Interviewer: The target is a Halobacterial output domain-containing protein from Natrinema: MSKSDTASRLLRVREVDDDVHAADTVRHIDELSDDTLQRFYEAIDSRAPIAGLDDPELEDGTVVVFTDYYRVERV

The starting antibody Fv is: VH: QVQLVQSGAEVRKPGASTKVSCKASGYTFTSYYMHWVRQAPGQGLEWMGIINPGDGDTTYAQKLQGRVTMTRDTSTSTVYMELSSLRSEDTAVYYCARGTRNYGPKSSMNFYWGQGTLVTVSS VL: QSVLTQPSSVSGTPGQRVTISCSGSSSNIGSSLVNWYQQLPGTAPKLLIYGNKFLSSGVPDRFSGSKSGTSASLAISGLQSEDEADYYCAAWDKSLEEAVFGGGTKLTVL

A model of the two together, with the target as the first chain:
């Protein structure tokens, strides 16, 4: 689907190390809805940012905990 | 609410088999891995294996390979663990534990546990 | 023998801070995230800490976790009598391709 929002951004998920602080929004992967989870996995598998719809569970800077720590980036 | 309700305690003779059930409710049964973990009396936790209830795929701990079988019935949202050729050291509480979504790696260990089933193997 | 090594017991008095260590290897703690489970007497284990240091829902913030190299630690500050339980560390072992647990630590509140 095409985006209609000019503020919409591409979604990238980057593996991060110990750079996770108490002030960061942190979610375990099982807290994500099914639609959000599918987008998250597509972003992990991608080498480039993918189209990211407005998703409040994957806001810029969110850290998702799974097998490693993953930071959501809106680019 | 997520619930995992297991079958009742069993007493078995050495050489027999046991089959423990785990009925899931409160979530989409076919979308999450199910693990089995056992705990011998006074001992720690020992991982036994994992089943994907979506397609029935299984992976078993090397120590138990050949003696353990995990199956599921999607119509009743129930997972089964069968252990054969029982020995006295198989006396344990057997837990089912819901793992992570089965659309990804099975190695995430955020478990939600059933109440446990005591299986006693005595001669 | 458990794959991850924990002390068999620790003790403390109410209000104190105690720590429980967990020692592993590069194939488990060194390469995978660590979870901690609390097991009250006669009950199933309950997830306490996930991802090395994050509290599971409903867990008070006097519990904390950390990881360094191939070792992990659970700390309990402001110790209370209801903290008396068995505690297990857990991690995925990439070499075995299995979940591995510590042998468990019995915490006694004196």
């Amino acid at each position: 689907m095409s985006k209609s929002d000019t503020a919409s951004r591409l979604l990238r998920v980057r593996e991060v190390d110990d750079d996770v602080h108490a002030a960061d929004t942190v979610r375990h992967i099982d807290e994500l809805s099914d639609d959000t989870l599918q987008r998250f996995y597509e972003a992990i598998d991608s080498r480039a940012p993918i189209a990211g719809l407005d998703d409040p569970e994957l806001e810029d800077g969110t850290v998702v905990v799974f097998t490693d720590y993953y930071r959501v980036e809106r680019v | 609410q997520v619930q995992l309700v297991q079958s009742g305690a069993e007493v078995r003779k050495p050489g027999a088999s046991t089959k423990v059930s785990c009925k899931a409710s409160g979530y989409t049964f076919t979308s999450y891995y199910m693990h089995w973990v056992r705990q011998a009396p006074g001992q720690g936790l020992e991982w036994m294996g994992i089943i994907n209830p979506g397609d029935g795929d299984t992976t078993y701990a090397q120590k138990l390979q050949g003696r353990v079988t995990m199956t599921r019935d999607t119509s009743t949202s129930t997972v089964y663990m069968e252990l054969s050729s029982l020995r006295s050291e198989d006396t344990a509480v057997y837990y089912c534990a819901r793992g992570t979504r089965n659309y990804g790696p099975k190695s995430s260990m955020n478990f939600y546990w059933g109440q446990g089933t005591l299986v006693t193997v005595s001669s | 023998q458990s794959v991850l090594t924990q002390p068999s017991s620790v003790s403390g008095t109410p209000g104190q801070r105690v720590t429980i260590s967990c020692s592993g290897s590069s194939s488990n703690i060194g390469s995978s995230l660590v979870n901690w489970y609390q097991q009250l007497p006669g009950t199933a284990p309950k997830l306490l800490i996930y991802g090395n240091k994050f509290l599971s829902s409903g867990v008070p913030d006097r519990f904390s976790g950390s990881k360094s190299g191939t070792s992990a630690s659970l700390a309990i500050s402001g110790l209370q009598s209801e903290d008396e339980a068995d505690y297990y560390c857990a991690a995925w072992d990439k070499s075995l391709e299995e979940a591995v647990f510590g042998g468990g630590t019995k915490l006694t509140v004196l």

Where do they meet?

Designer: The third VH binding loop reaches the target's His28, Asp30, Asp34, Leu37, Tyr41 and Phe66, while VL covers Val20, Val26, Val65 and Tyr69. All structures and binding effects here are computed predictions, not measurements. Numbering is sequential along each chain; antibody residues carry VH or VL, and the rest are the target's.

Interviewer: What about aspartate in place of VH Gly104, with isoleucine in place of VL Lys53?

Designer: The glycine grazes Tyr41 and Phe66; the lysine hydrogen-bonds to Val20's backbone and touches Tyr69. The pair is predicted to be helpful, making this mutant the incumbent, the design that further edits build on. Aspartate rests against Phe66 and Thr67, isoleucine against Val20 and His21. Either new packing could explain the gain.

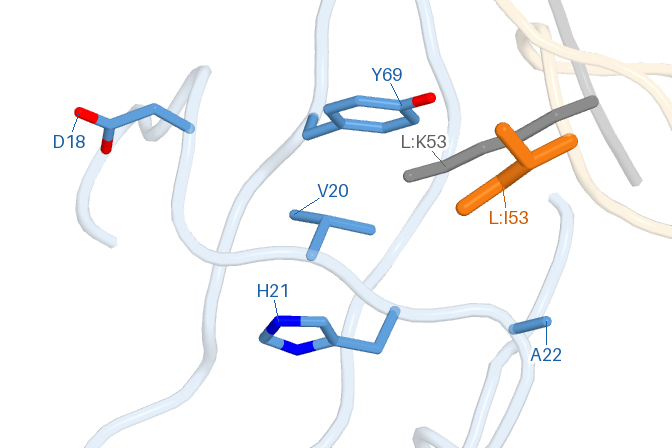
Isoleucine in place of VL Lys53, with the old side chain gray, the new one orange, and target residues including Val20, His21 and Tyr69 blue. Here and below, any dashes link polar atoms that lie close in one sampled model; a bond that most other predictions lack is treated as absent in the text.

Interviewer: Methionine in place of VH Ser107, and asparagine in place of VL Tyr50?

Designer: The serine touches Phe66 and Thr67, the tyrosine His28 and Val65. This is predicted to be very harmful. Methionine keeps only Thr67, and asparagine scarcely reaches the tyrosine's partners, probably being too small to replace a ring.

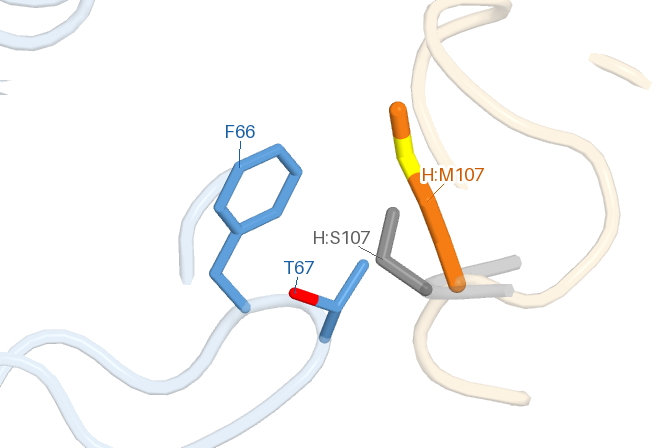
Methionine in place of VH Ser107, near target Phe66 and Thr67.

Interviewer: Lysine in place of VH Arg101, arginine in place of VH Lys106, and valine in place of VL Ile53?

Designer: VH Arg101 pairs with Asp34, touches Leu37 and bonds through its backbone to Asp30. VH Lys106 meets Thr67, and VL Ile53 meets Val20 and His21. The set is predicted to be harmful. The new lysine keeps the salt bridge but loses Leu37, the arginine only brushes Thr67, and valine shifts to Ala22, suggesting poorer packing.

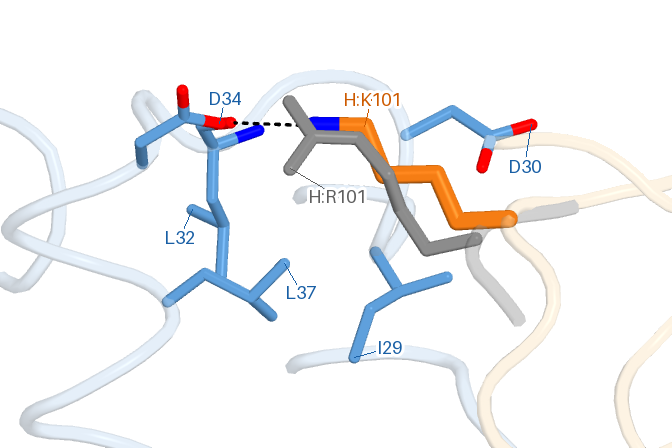
Lysine in place of VH Arg101, near target Asp30, Asp34 and Leu37.

Interviewer: Tryptophan in place of both VH Tyr103 and VL Phe54, plus glutamine in place of VH Asp104?

Designer: The tyrosine contacts Leu37, Tyr41 and Phe66, and the aspartate Phe66 and Thr67. The phenylalanine nestles among Val20, Ala22, Val26, Val65 and Tyr69. These edits are predicted to be severely harmful. No reliable bound arrangement emerges, so crowding by the larger rings is only a guess.

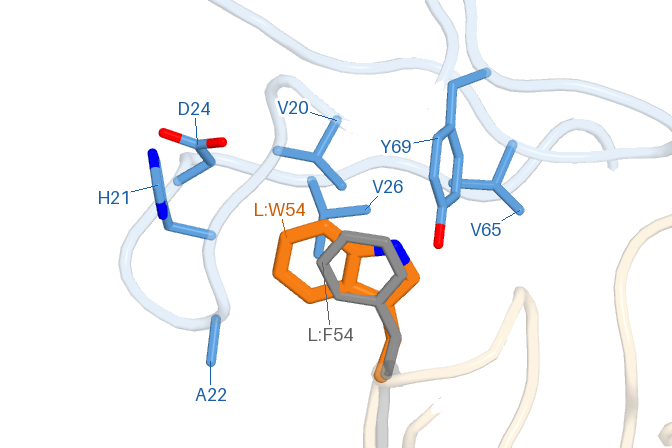
Tryptophan in place of VL Phe54, near target Val20, Val26, Val65 and Tyr69.

Interviewer: Isoleucine in place of VH Thr100, leucine in place of VH Tyr103, and glycine in place of VL Glu97?

Designer: The threonine lies against His28 and Asp30, the tyrosine against Leu37, Tyr41 and Phe66; the glutamate has no regular partner. The combination is predicted to be very harmful. Isoleucine hardly engages, glycine stays clear, and leucine retains only Tyr41. The VH loop seems to sit less snugly.

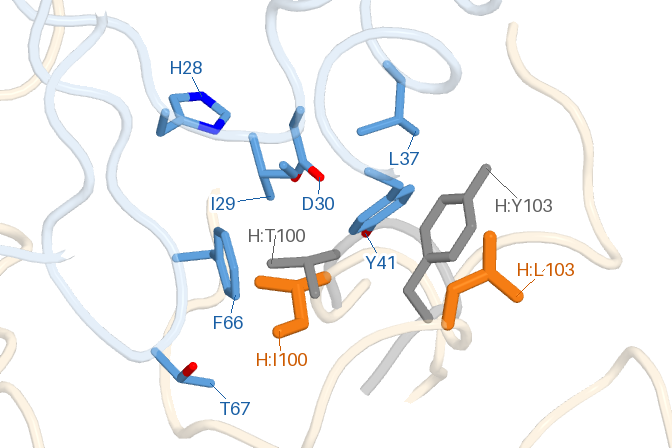
Isoleucine in place of VH Thr100 and leucine in place of VH Tyr103, near target Asp30, Tyr41 and Phe66.

Interviewer: Glutamate in place of VH Met109, leucine in place of VH Asn110, and lysine in place of VL Ile53?

Designer: The methionine makes no lasting contact, the asparagine hydrogen-bonds to His28, and the isoleucine touches Val20 and His21. This mutant is predicted to be helpful and becomes the incumbent. Glutamate takes over the His28 bond, leucine sits free of the target, and lysine regains Val20's backbone. VH Arg101 also gains a salt bridge to Asp30, and VH Tyr103 a hydrogen bond to Asp45. This polar network plausibly explains the gain, though no edit is isolated.

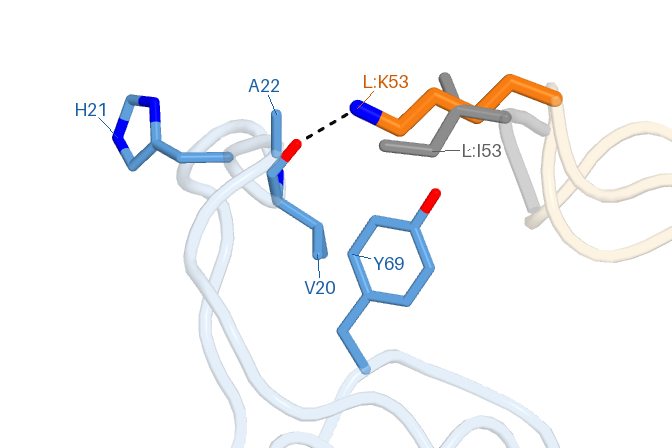
Lysine in place of VL Ile53, near target Val20 and His21.

Interviewer: Glycine in place of VH Asp104, methionine in place of VH Glu109, and arginine in place of VL Lys53?

Designer: The existing residues hydrogen-bond to Thr67, His28 and Val20's backbone, respectively. Replacing them is predicted to be strongly harmful. Arginine keeps its bond and adds a salt bridge to Asp18, but glycine and methionine merely skim the target. The VH losses apparently outweigh the new charge pair.

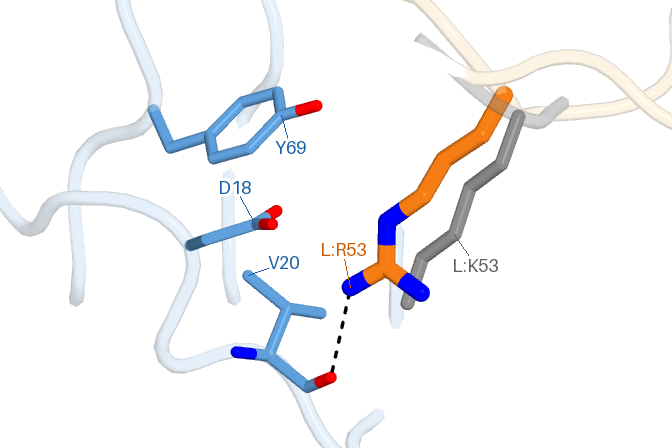
Arginine in place of VL Lys53, near target Asp18 and Val20.

Interviewer: Methionine in place of VH Tyr32, arginine in place of VL Tyr50, and isoleucine in place of VL Phe54?

Designer: VH Tyr32 touches Asp30, VL Tyr50 covers His28 and Val65, and VL Phe54 covers Val26, Val65 and Tyr69. The change is predicted to be severely harmful. The antibody cannot be placed reliably, perhaps because it needs those flat aromatic surfaces.

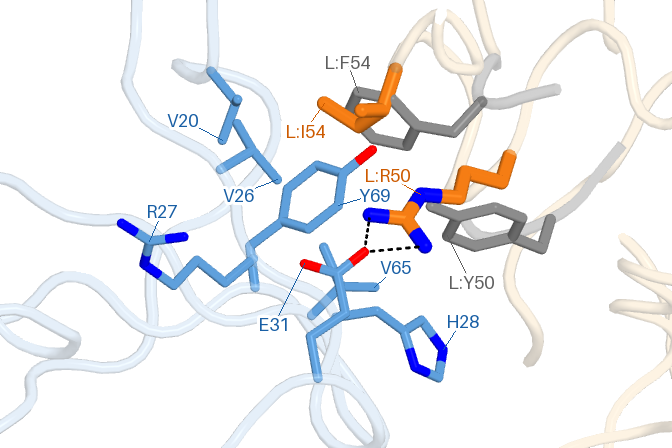
Isoleucine in place of VL Phe54 and arginine in place of VL Tyr50, near target His28, Val65 and Tyr69.

Interviewer: Tryptophan in place of VH Thr100, with tyrosine in place of VL Lys53?

Designer: The threonine now touches Phe66, and the lysine holds Val20's backbone. Together they are predicted to be very harmful edits. Tryptophan reaches Ile29, Phe66 and Thr67, but VH Arg101 loses its Asp30 salt bridge and VH Asp104 its Thr67 bond. Tyrosine abandons Val20. Extra bulk may be disrupting the polar contacts.

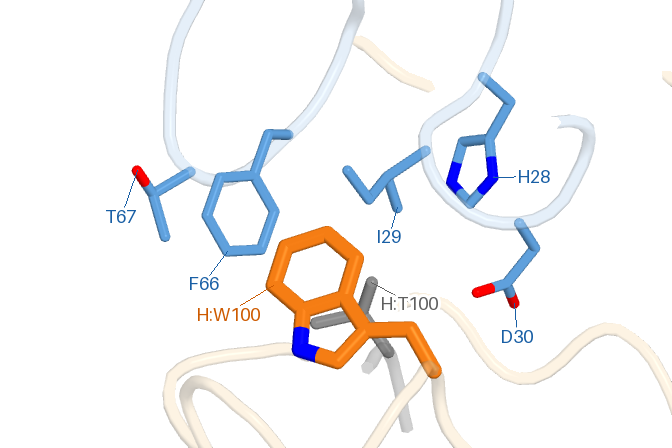
Tryptophan in place of VH Thr100, near target Ile29, Phe66 and Thr67.

Interviewer: Phenylalanine in place of VH Tyr32, and valine in place of VL Gly51?

Designer: The tyrosine rests on Asp30, while the glycine's backbone hydrogen-bonds to Tyr69. This pair is predicted to be severely harmful, leaving no trustworthy complex to inspect. Such a close backbone approach may leave no room for a branched side chain.

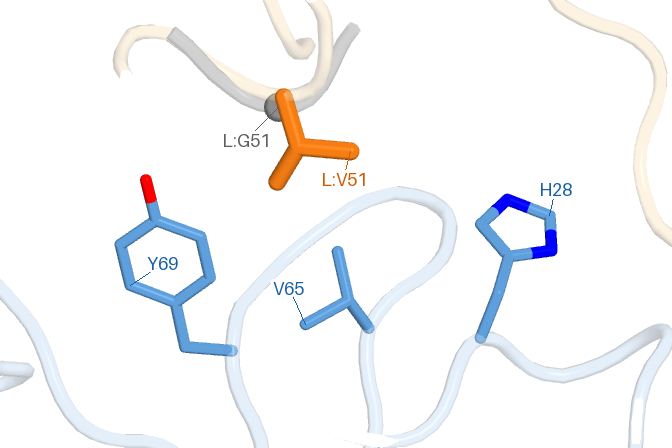
Valine in place of VL Gly51, near target His28, Val65 and Tyr69.

Interviewer: Phenylalanine in place of VH Arg101, and serine in place of VH Phe111?

Designer: The arginine pairs with Asp30 and Asp34 while lying against Ile29, Leu37 and Phe66; VH Phe111 touches His28. The mutant is predicted to be harmful. The new ring keeps Ile29 and Leu37, and serine makes no stable contact. Losing a positive charge beside two aspartates is a likely cost.

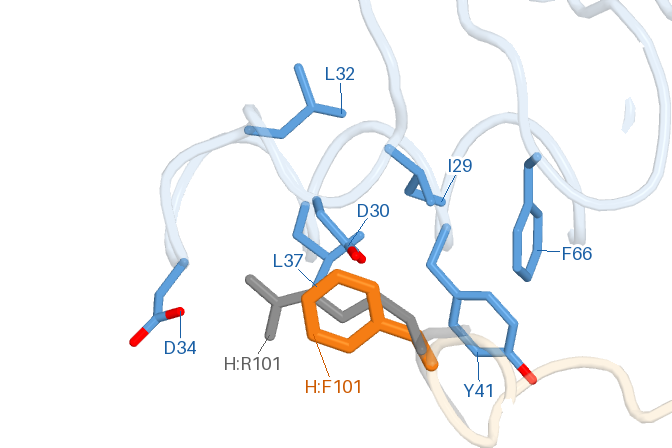
Phenylalanine in place of VH Arg101, near target Ile29, Asp30, Asp34 and Leu37.

Interviewer: Leucine in place of VH Thr100, threonine in place of VL Ser31, and serine in place of VL Tyr50?

Designer: VH Thr100 meets Phe66, VL Ser31 grazes Asp68, and VL Tyr50 covers His28 and Val65. The trio is predicted to be strongly harmful. Leucine keeps Phe66, the new threonine has no steady partner, and serine scarcely reaches His28. VH Arg101 also loses its Asp30 salt bridge. The missing ring is again a suspect.

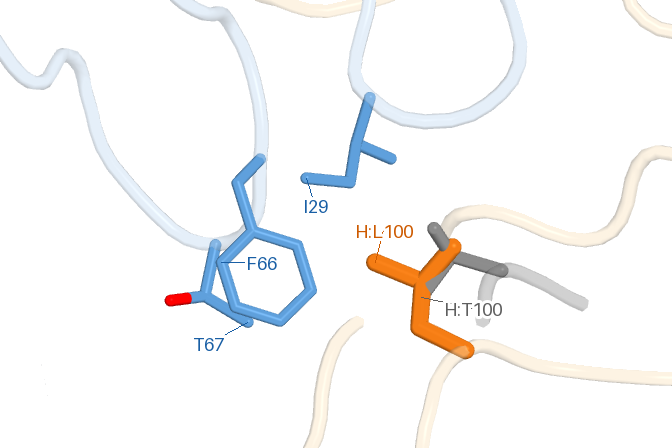
Leucine in place of VH Thr100, near target Ile29, Phe66 and Thr67.

Interviewer: Leucine in place of VH Tyr103, alanine in place of VH Ser108, and arginine in place of VL Lys53?

Designer: The tyrosine contacts Tyr41 and Phe66 and hydrogen-bonds to Asp45, the serine is now unengaged, and the lysine bonds to Val20. These edits are predicted to be harmful. Leucine preserves the packing but has no hydroxyl for Asp45, alanine adds no contact, and arginine here loses the Val20 bond. Either lost bond could matter.

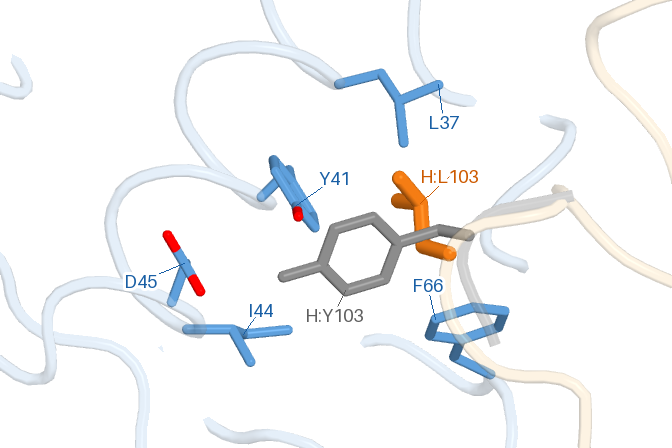
Leucine in place of VH Tyr103, near target Tyr41, Asp45 and Phe66.

Interviewer: Threonine in place of VH Ser31, with asparagine in place of VH Phe111?

Designer: The serine has no consistent contact, and the phenylalanine leans on His28. The pair is predicted to be helpful, giving a new incumbent. Threonine remains unengaged and asparagine only brushes Asp30, so their contacts do not explain the gain.

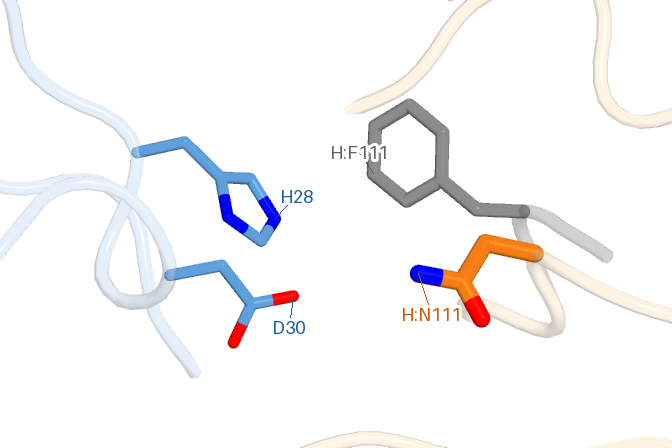
Asparagine in place of VH Phe111, near target His28 and Asp30.

Interviewer: Serine in place of VH Tyr103, asparagine in place of VH Glu109, and isoleucine in place of VL Gly51?

Designer: The tyrosine hydrogen-bonds to Asp45 and Tyr41's backbone, the glutamate to His28, and the glycine's backbone to Tyr69. Changing them is predicted to be severely harmful. No dependable binding position remains, possibly because separate anchors are disturbed at once.

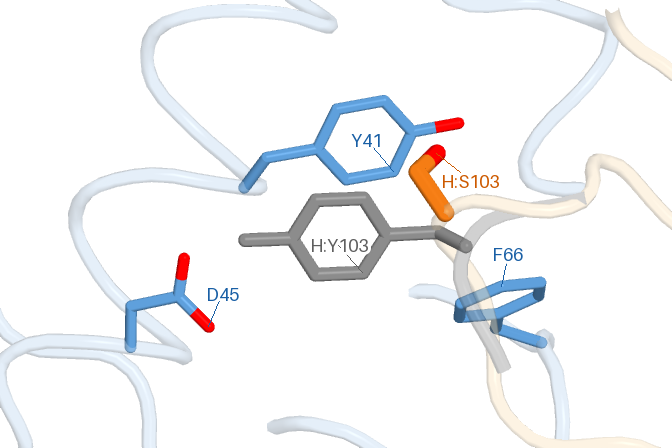
Serine in place of VH Tyr103, with the mutant laid onto the incumbent's pose, near target Tyr41, Asp45 and Phe66.

Interviewer: Which design comes out best overall?

Designer: The incumbent carrying VH Thr31, VH Asp104, VH Glu109, VH Leu110 and VH Asn111, with VL back at its starting sequence. It is predicted to be far better than the start, with a confidently modelled interface: VH: QVQLVQSGAEVRKPGASTKVSCKASGYTFTTYYMHWVRQAPGQGLEWMGIINPGDGDTTYAQKLQGRVTMTRDTSTSTVYMELSSLRSEDTAVYYCARGTRNYDPKSSELNYWGQGTLVTVSS VL: QSVLTQPSSVSGTPGQRVTISCSGSSSNIGSSLVNWYQQLPGTAPKLLIYGNKFLSSGVPDRFSGSKSGTSASLAISGLQSEDEADYYCAAWDKSLEEAVFGGGTKLTVL

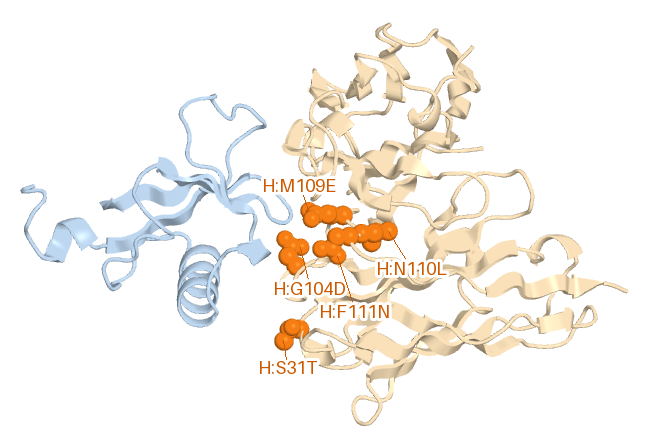
The whole final complex, with the target pale blue, the binder pale orange and side chains that differ from the start as orange spheres.

Interviewer: What does this target want from a binder?

Designer: In VH, the predictions favor polar contacts backed by packing: VH Arg101 against Asp30 and its hydrophobic neighbors, VH Tyr103 with its ring on Tyr41 and Phe66 and its hydroxyl toward Asp45, and the acidic VH Asp104 and VH Glu109 bonding to Thr67 and His28. VH Tyr32 and VH Arg98 also hold Asp30, while compact VH Thr100 fits against Phe66.

In VL, they favor the aromatic VL Tyr50 over His28 and Val65, and VL Phe54 among the valines. VL Leu33, VL Gly51 and VL Asn52 engage Tyr69. VL Lys53 reaches Val20's backbone, although isoleucine there also appears in an improved mutant.

Because the edits come in groups, individual preferences remain inferences. Still, the predictions favor leaving VL Gly51 and VH Thr100 small, and avoiding replacement of VH Arg101 or the rings of VH Tyr103, VL Tyr50 and VL Phe54.